The target is the MI domain of the pre-mRNA-splicing factor Cwc22 from Aspergillus fumigatus: NLRRTIYLTIMSSIDFEECCHKLMKISLPPGLEPELPSMIIECCSQERTYSKFYGLIGERFAKINRLWSDLFEAAFAKYYDTIHRYETNRLRNIARFFGHMLSTDAIGWHVMSVIHL

The starting binder is a nanobody: EVQLLESGGGLVQPGGSLRLSCAASGFRVRLNIMYWVRQAPGKGPEWVSTIFGIKGTTYYADSVKGRFTISRDNSKNTLYLQMNSLRAEDTAVYYCAKFNFEVGGSYFDYRGQGTLVTVSS

Co-folded model of the target and the binder:
Amino acid sequence: NLRRTIYLTIMSSIDFEECCHKLMKISLPPGLEPELPSMIIECCSQERTYSKFYGLIGERFAKINRLWSDLFEAAFAKYYDTIHRYETNRLRNIARFFGHMLSTDAIGWHVMSVIHL
Amino acid sequence: EVQLLESGGGLVQPGGSLRLSCAASGFRVRLNIMYWVRQAPGKGPEWVSTIFGIKGTTYYADSVKGRFTISRDNSKNTLYLQMNSLRAEDTAVYYCAKFNFEVGGSYFDYRGQGTLVTVSS
Repeated sequence: NLRRTIYLTIMSSIDFEECCHKLMKISLPPGLEPELPSMIIECCSQERTYSKFYGLIGERFAKINRLWSDLFEAAFAKYYDTIHRYETNRLRNIARFFGHMLSTDAIGWHVMSVIHL
Repeated sequence: EVQLLESGGGLVQPGGSLRLSCAASGFRVRLNIMYWVRQAPGKGPEWVSTIFGIKGTTYYADSVKGRFTISRDNSKNTLYLQMNSLRAEDTAVYYCAKFNFEVGGSYFDYRGQGTLVTVSS
């Protein structure tokens, strides 16, 4: 189960460097690349408080190649479209995760245009 | 309430072309990661193509690159697959699908009924 493998890799890693290294070794079937950004954000959303660990992981992947940055941008649009379905803690964690991604230029600020006026 | 309806399949000769459509309802195609997946008789599902993002970024399986084009019309909330230079090995039931962001569920969400493409003399 790919989602469980990604989850356990994230939760068993000591720091973001180890986590990224392990995640890069996971063999993703063609077409299932979105599983990785989705699970990183899900794990982040489940924490009691935001941890920079997640932002650093997302940033590293998004800066590796355009595929990952494009997928994190797609995830941003989807999570923001459904943001009011999450409890306040999850919402705060997701907002801080994407705040990190934007502030480090890991994803493009143009994603904000799909949200508001 | 989410529905996907594929259409446009049929019998076509090798080298021919078809355009598949996937009418979506209950969600916005523009805001989702959308797929074409196919399943040949006696085989497992095979990813064909993906389109996502504001810009409409596309990716293709090696087996269809250069021959197939995924596209969407966000105003009609519809996904398309233009298939050119068809080969016998493209024979399959073609499905559109939406990536499932929820943990613990299947990888794809709201798979349609499919449309059959048969490539044969």

The site is largely helical. The binder's CDR2 lies against target Leu67, Asp70 and Leu71, its CDR3 covers target Arg3 and the stretch from Pro34 to Ser38, and its CDR1 reaches from the target loop at Gly31 across to Asp81. Residues are numbered sequentially along each chain, not by an antibody scheme. All structures and outcomes here are computed, and none has been measured. Each step modifies the template, meaning the best design so far.

Step 1. Once p.Thr57Arg, p.Tyr59Trp and p.Glu102Trp are made, the binder is predicted to grip the target more loosely than the template does. In CDR2, Arg57 turns a glancing contact with target Asp70 into a salt bridge, and Trp59 extends beyond target Leu67 to Glu33 and Leu71. In CDR3, Trp102 trades a backbone hydrogen bond to target Arg3 for contacts with Ile41, Tyr79 and Tyr86. Binder Ile54 and Val103 lose packing, so the added bulk may unsettle its neighbours.

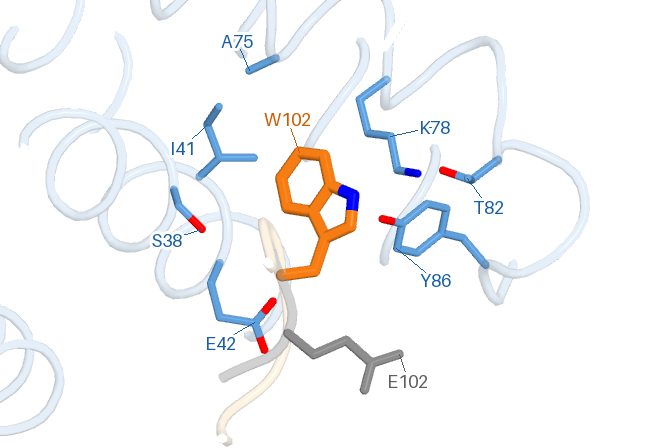
The p.Glu102Trp replacement, with the old side chain gray, the new one orange and target residues, including Ile41 and Tyr86, blue. Throughout, dashed lines are the polar contacts of just the one model drawn; the discussion ignores those that don't recur across predictions.

Step 2. The variant carrying p.Gly53Phe, p.Phe99Trp and p.Asn100Glu is modelled to engage the target about as strongly as the template. Binder Phe53 rests on target Ala74, Ala77 and Val114, where glycine offers little, and binder Glu100 leaves target Arg3 to pair with Lys78. However, the pose shifts, CDR1 sheds contacts, and binder Trp99 keeps target Pro34 while losing Glu35 and Ser38. Gains and losses appear to cancel, and the template stays.

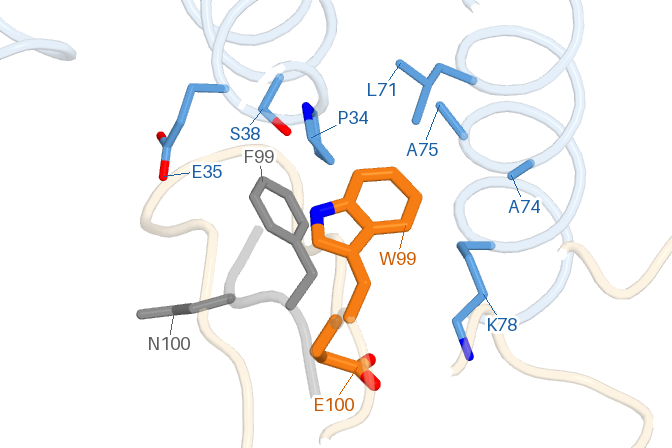
The p.Phe99Trp and p.Asn100Glu replacements beside target Pro34, Glu35, Ser38 and Lys78.

Step 3. With p.Glu102Asp, the predicted association seems to hold. The shorter acid preserves the backbone hydrogen bond to target Arg3 and adds a salt bridge to target Arg85. Exposed charge pairs often gain little over contact with water, which may apply here. The template keeps Glu102.

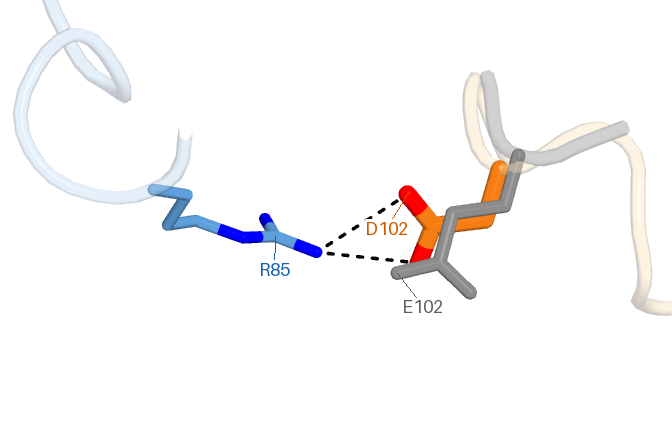
The p.Glu102Asp replacement beside target Arg85.

Step 4. In the binder's CDR1, p.Leu31Arg weakens predicted binding. Leucine rests against target Asp81, and arginine might seem a natural partner for that acid. The variant cannot be placed reliably on the target, though, so contacts offer no explanation.

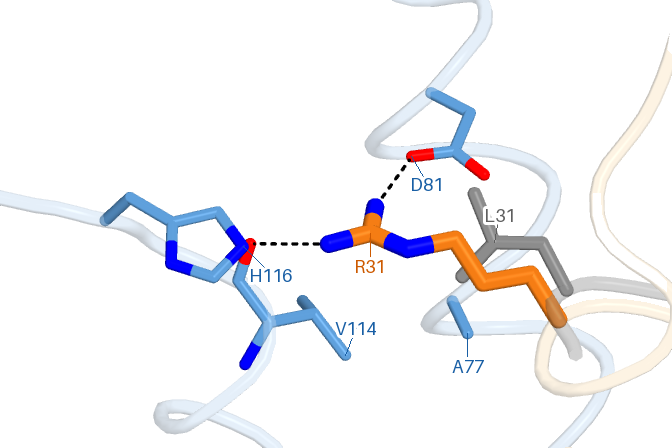
The p.Leu31Arg replacement near target Ala77, Asp81 and His116.

Step 5. Once p.Leu31Ala is made, the binder is expected to grip about as tightly as the template. Alanine still touches target Asp81, suggesting that leucine's extra carbons contribute little. The template retains Leu31.

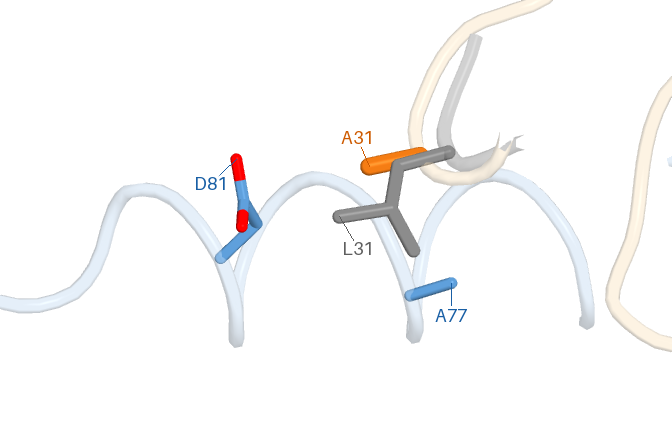
The p.Leu31Ala replacement with target Ala77 and Asp81.

Step 6. The CDR3 variant with p.Phe99Arg and p.Ser106Trp is predicted to engage far less strongly than the template. Binder Phe99 covers target Pro34, Glu35 and Ser38, whereas binder Ser106 only grazes target Arg3. The variant has no dependable pose. Exchanging a well-seated ring for a charge is a plausible cause, but the tryptophan may also contribute.

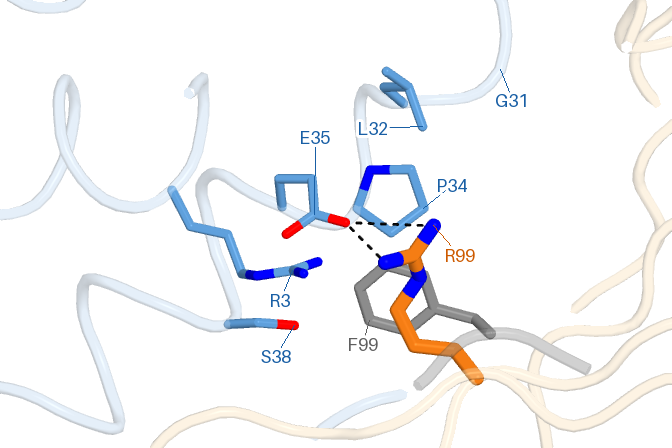
The p.Phe99Arg replacement among target Arg3, Pro34, Glu35 and Ser38.

Step 7. With p.Glu102Gly and p.Gly105Ser, the computed association seems to improve, and both enter the template. Binder Gly102 keeps the backbone hydrogen bond to target Arg3 and adds one to target Ser38, on which binder Phe101 now packs. Binder Ser105 gives up the glycine's bond to target Arg3. Flexibility at position 102 may let CDR3 settle closer, although neither replacement is tested alone.

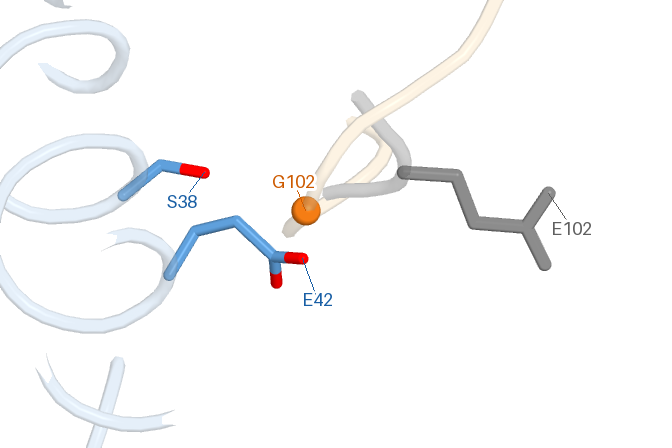
The p.Glu102Gly replacement beside target Ser38 and Glu42.

Step 8. In the binder's CDR2, p.Phe52Ile greatly strengthens predicted binding and is carried forward. Isoleucine stays on target Asp70 and Leu71 without reaching Ala74 as the ring does. Binder Ile33 now meets target Leu71 and binder Thr57 bonds to target Arg66, while CDR1 releases target Lys78 and Asp81. A smaller, branched hydrophobe probably lets the surrounding residues seat better on this helix.

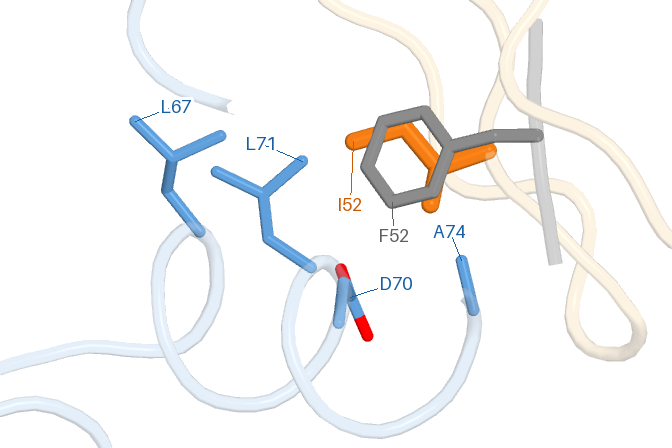
The p.Phe52Ile replacement against target Leu67, Asp70, Leu71 and Ala74.

Step 9. Once p.Ile52Lys is made, the modelled grip is far looser than the template's. The binder adopts a different pose, with its Lys52 leaving target Asp70 and Leu71 for the Ser103 backbone and Asp105. The original niche apparently cannot accommodate a long, charged side chain, despite the nearby acid.

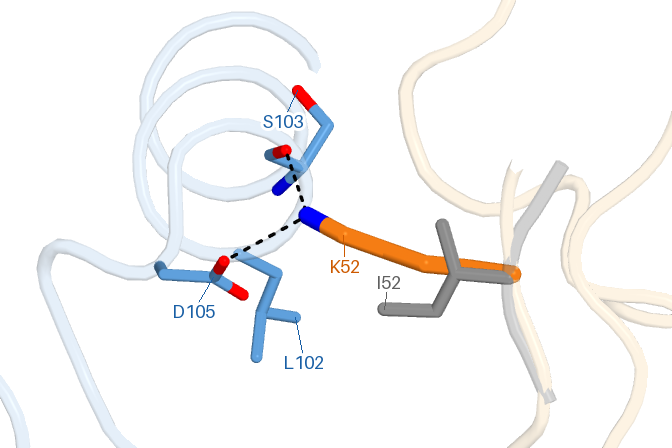
The p.Ile52Lys replacement near target Ser103 and Asp105, with the old binder overlaid on the new pose.

Step 10. The variant with p.Tyr35His, p.Ile52Val and p.Gly102Asp is computed to engage far less strongly than the template. Binder His35 loses the tyrosine's packing and hydrogen bond to the backbone of target Gly31, probably for lack of reach. Binder Asp102 exchanges the bond to target Ser38 for a salt bridge to Lys78. Binder Val52 keeps the isoleucine's partners, so suspicion falls on the other two.

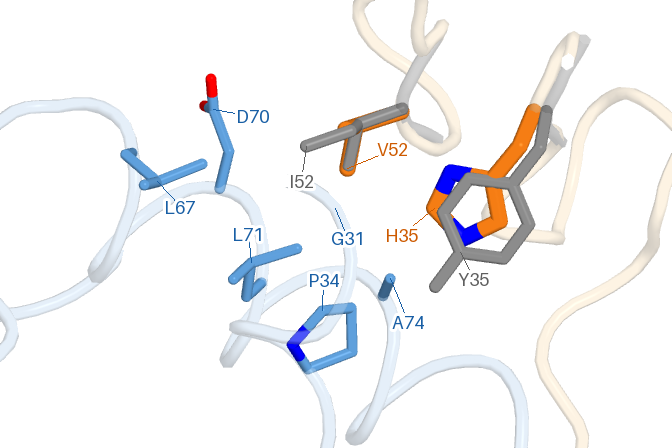
The p.Ile52Val and p.Tyr35His replacements with target Gly31, Pro34, Asp70 and Leu71.

Step 11. With p.Ile52Val, p.Lys55Arg and p.Thr57His, the predicted association seems to improve slightly, and all three join the template. Binder Val52 still sits on target Asp70 and Leu71. Binder Arg55 retains the salt bridge to target Glu73 and adds a hydrogen bond to target His110, as its broad guanidinium group allows. Binder His57 packs against target Arg66 and Asp70 as threonine does, but hydrogen-bonds only to Asp70. The new bond to target His110 may account for the gain, though it is not isolated.

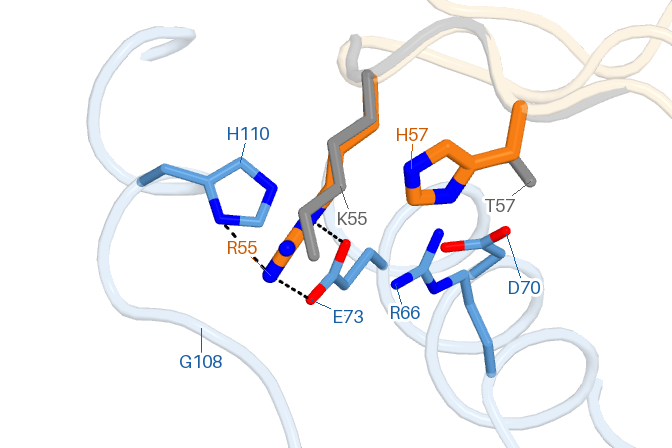
The p.Lys55Arg and p.Thr57His replacements beside target Arg66, Asp70, Glu73 and His110.

Step 12. Across CDR2 and CDR3, p.Arg55Gln and p.Phe99Asp greatly weaken predicted binding. Binder Gln55 hydrogen-bonds to target Glu73 and His110 but cannot form the salt bridge. Binder Asp99 loses all the ring's packing and may be repelled by target Glu35. Either change could contribute.

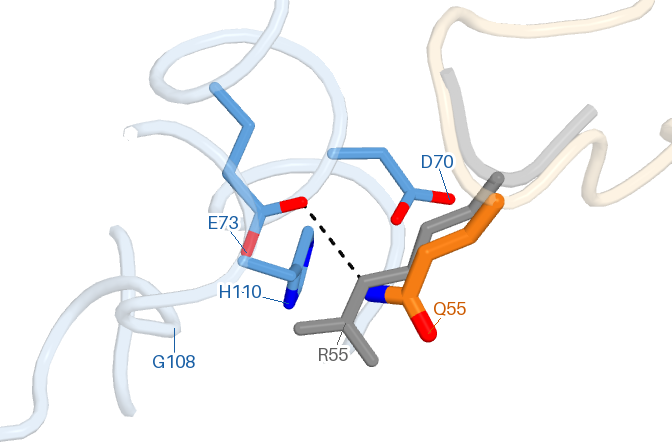
The p.Arg55Gln replacement near target Glu73 and His110.

Step 13. Once p.Asn100Gln, p.Gly104Glu and p.Ser105Tyr are made, the binder is expected to grip more loosely than the template. These CDR3 positions only skim the target beforehand, and just Tyr105 gains packing, against target Arg3. Meanwhile binder Phe99 and Gly102 both lose target Ser38, suggesting that larger peripheral residues disturb the loop's central contacts.

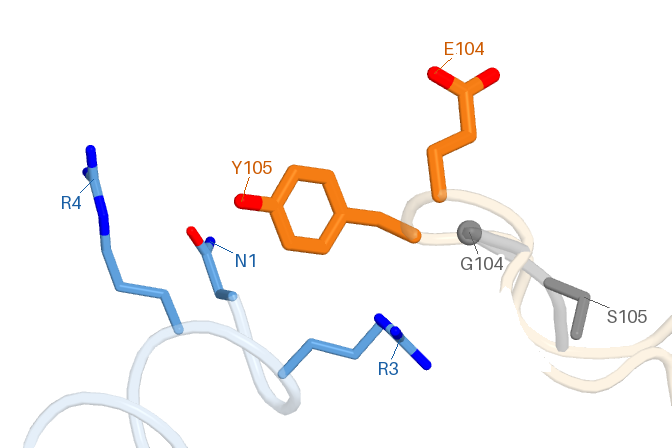
The p.Ser105Tyr and p.Gly104Glu replacements near target Asn1, Arg3 and Arg4, with the old binder overlaid on the new pose.

Step 14. The variant with p.Leu31Ile, p.His57Leu and p.Gly104Glu is predicted to engage far less strongly than the template. Binder Ile31 touches target Asp81 as well as Ala77, and binder Glu104 gains a backbone bond to target Arg3. Binder Leu57 stays against target Arg66 and Asp70 but cannot hydrogen-bond, and binder Arg55 moves close to the like-charged target Arg66. A poorer polar match around CDR2 is a reasonable, unproven explanation.

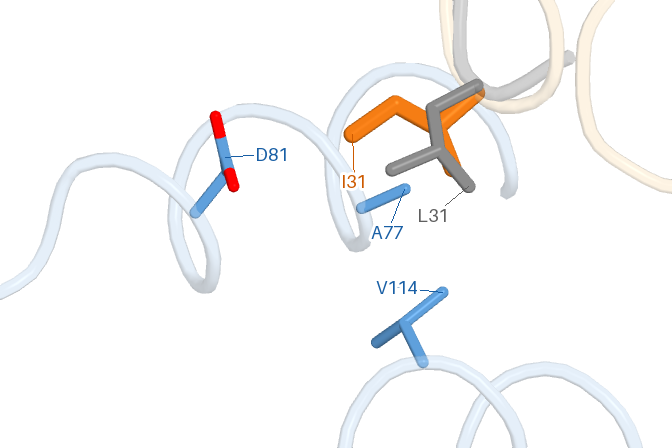
The p.Leu31Ile replacement with target Ala77, Asp81 and Val114.

Step 15. With p.Val52Ile, the modelled association seems to hold, and the template keeps valine. Both side chains lie on target Asp70 and Leu71. Their equivalence suggests that the slight gain in step 11 comes from binder position 55, 57 or both.

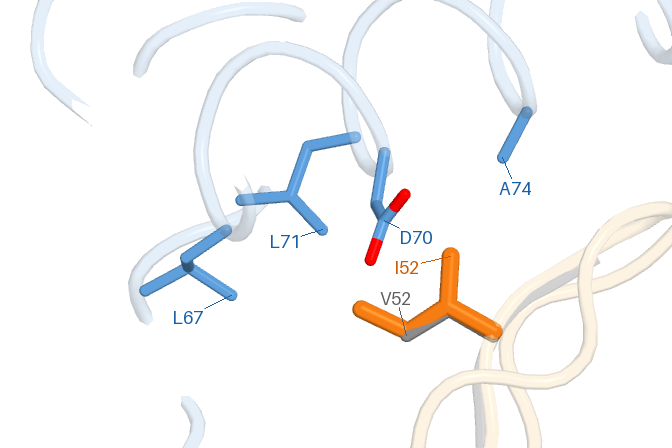
The p.Val52Ile replacement against target Asp70 and Leu71.

Step 16. Across CDR1 and CDR3, p.Leu31Arg and p.Phe99Val sharply weaken computed binding. Binder Arg31 leaves target Ala77 for a salt bridge to Asp81 and a hydrogen bond to His116. Binder Val99 reaches target Pro34 but no longer Glu35 or Ser38. The lost coverage probably matters, although Arg31 also fares poorly alone in step 4.

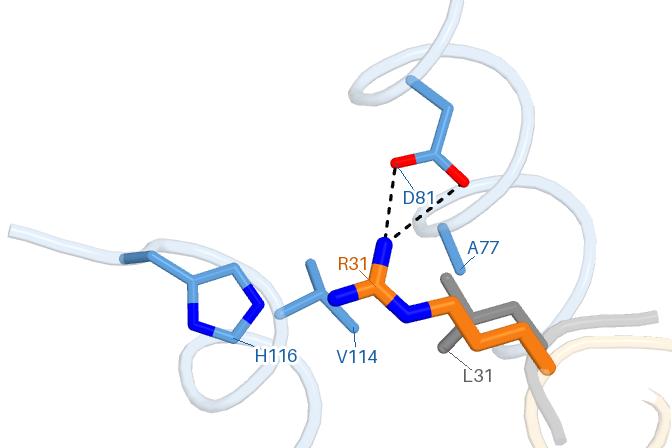
The p.Leu31Arg replacement beside target Ala77, Asp81, Val114 and His116.

Step 17. Once p.Arg55Tyr is made, the predicted grip is looser than the template's. Tyrosine still leans on target His110 but loses the hydrogen bond to it and the salt bridge to target Glu73. Binder Leu31, Tyr35 and Val52 also lose some packing. Shape alone seems insufficient at this position.

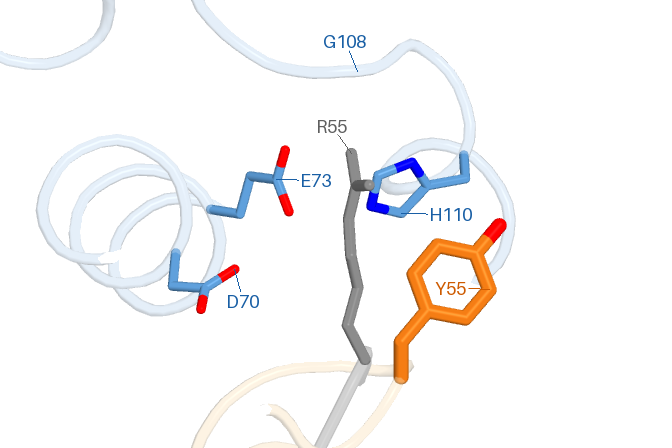
The p.Arg55Tyr replacement near target Glu73 and His110.

The best design overall carries p.Phe52Val, p.Lys55Arg, p.Thr57His, p.Glu102Gly and p.Gly105Ser. Its interface is confidently modelled, and its predicted binding is far better than that of the start. Its sequence is: EVQLLESGGGLVQPGGSLRLSCAASGFRVRLNIMYWVRQAPGKGPEWVSTIVGIRGHTYYADSVKGRFTISRDNSKNTLYLQMNSLRAEDTAVYYCAKFNFGVGSSYFDYRGQGTLVTVSS

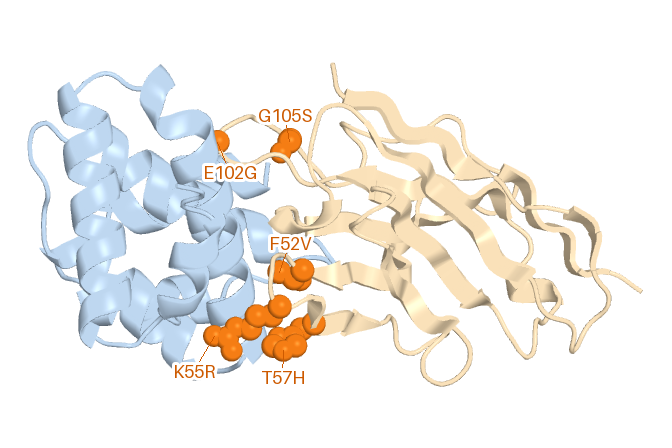
The whole final complex, with the target pale blue, the binder pale orange and side chains that differ from the start as orange spheres.

Against this target, the predictions most clearly favor a compact, branched hydrophobe, valine or isoleucine, at binder position 52, over target Asp70 and Leu71. Nearby they favor a positive residue at binder 55, with arginine spanning target Glu73 and His110, and probably a hydrogen-bonding residue at binder 57 for target Asp70.

In CDR3, they favor keeping Phe99 across target Pro34, Glu35 and Ser38, keeping binder Phe101 against target Ala74, Ala75 and Lys78, and using small residues at binder 102, 104 and 105. Binder Tyr35, Trp47 and Tyr107 hold the target loop around Gly31. These preferences rest on grouped replacements or contacts alone, so they are less certain. Binder position 31 accepts leucine or alanine.

The predictions argue against phenylalanine or lysine at binder 52, arginine at 31 and tyrosine at 55, and more tentatively against a non-aromatic residue at 99. They give little reason to chase new salt bridges at the expense of existing packing.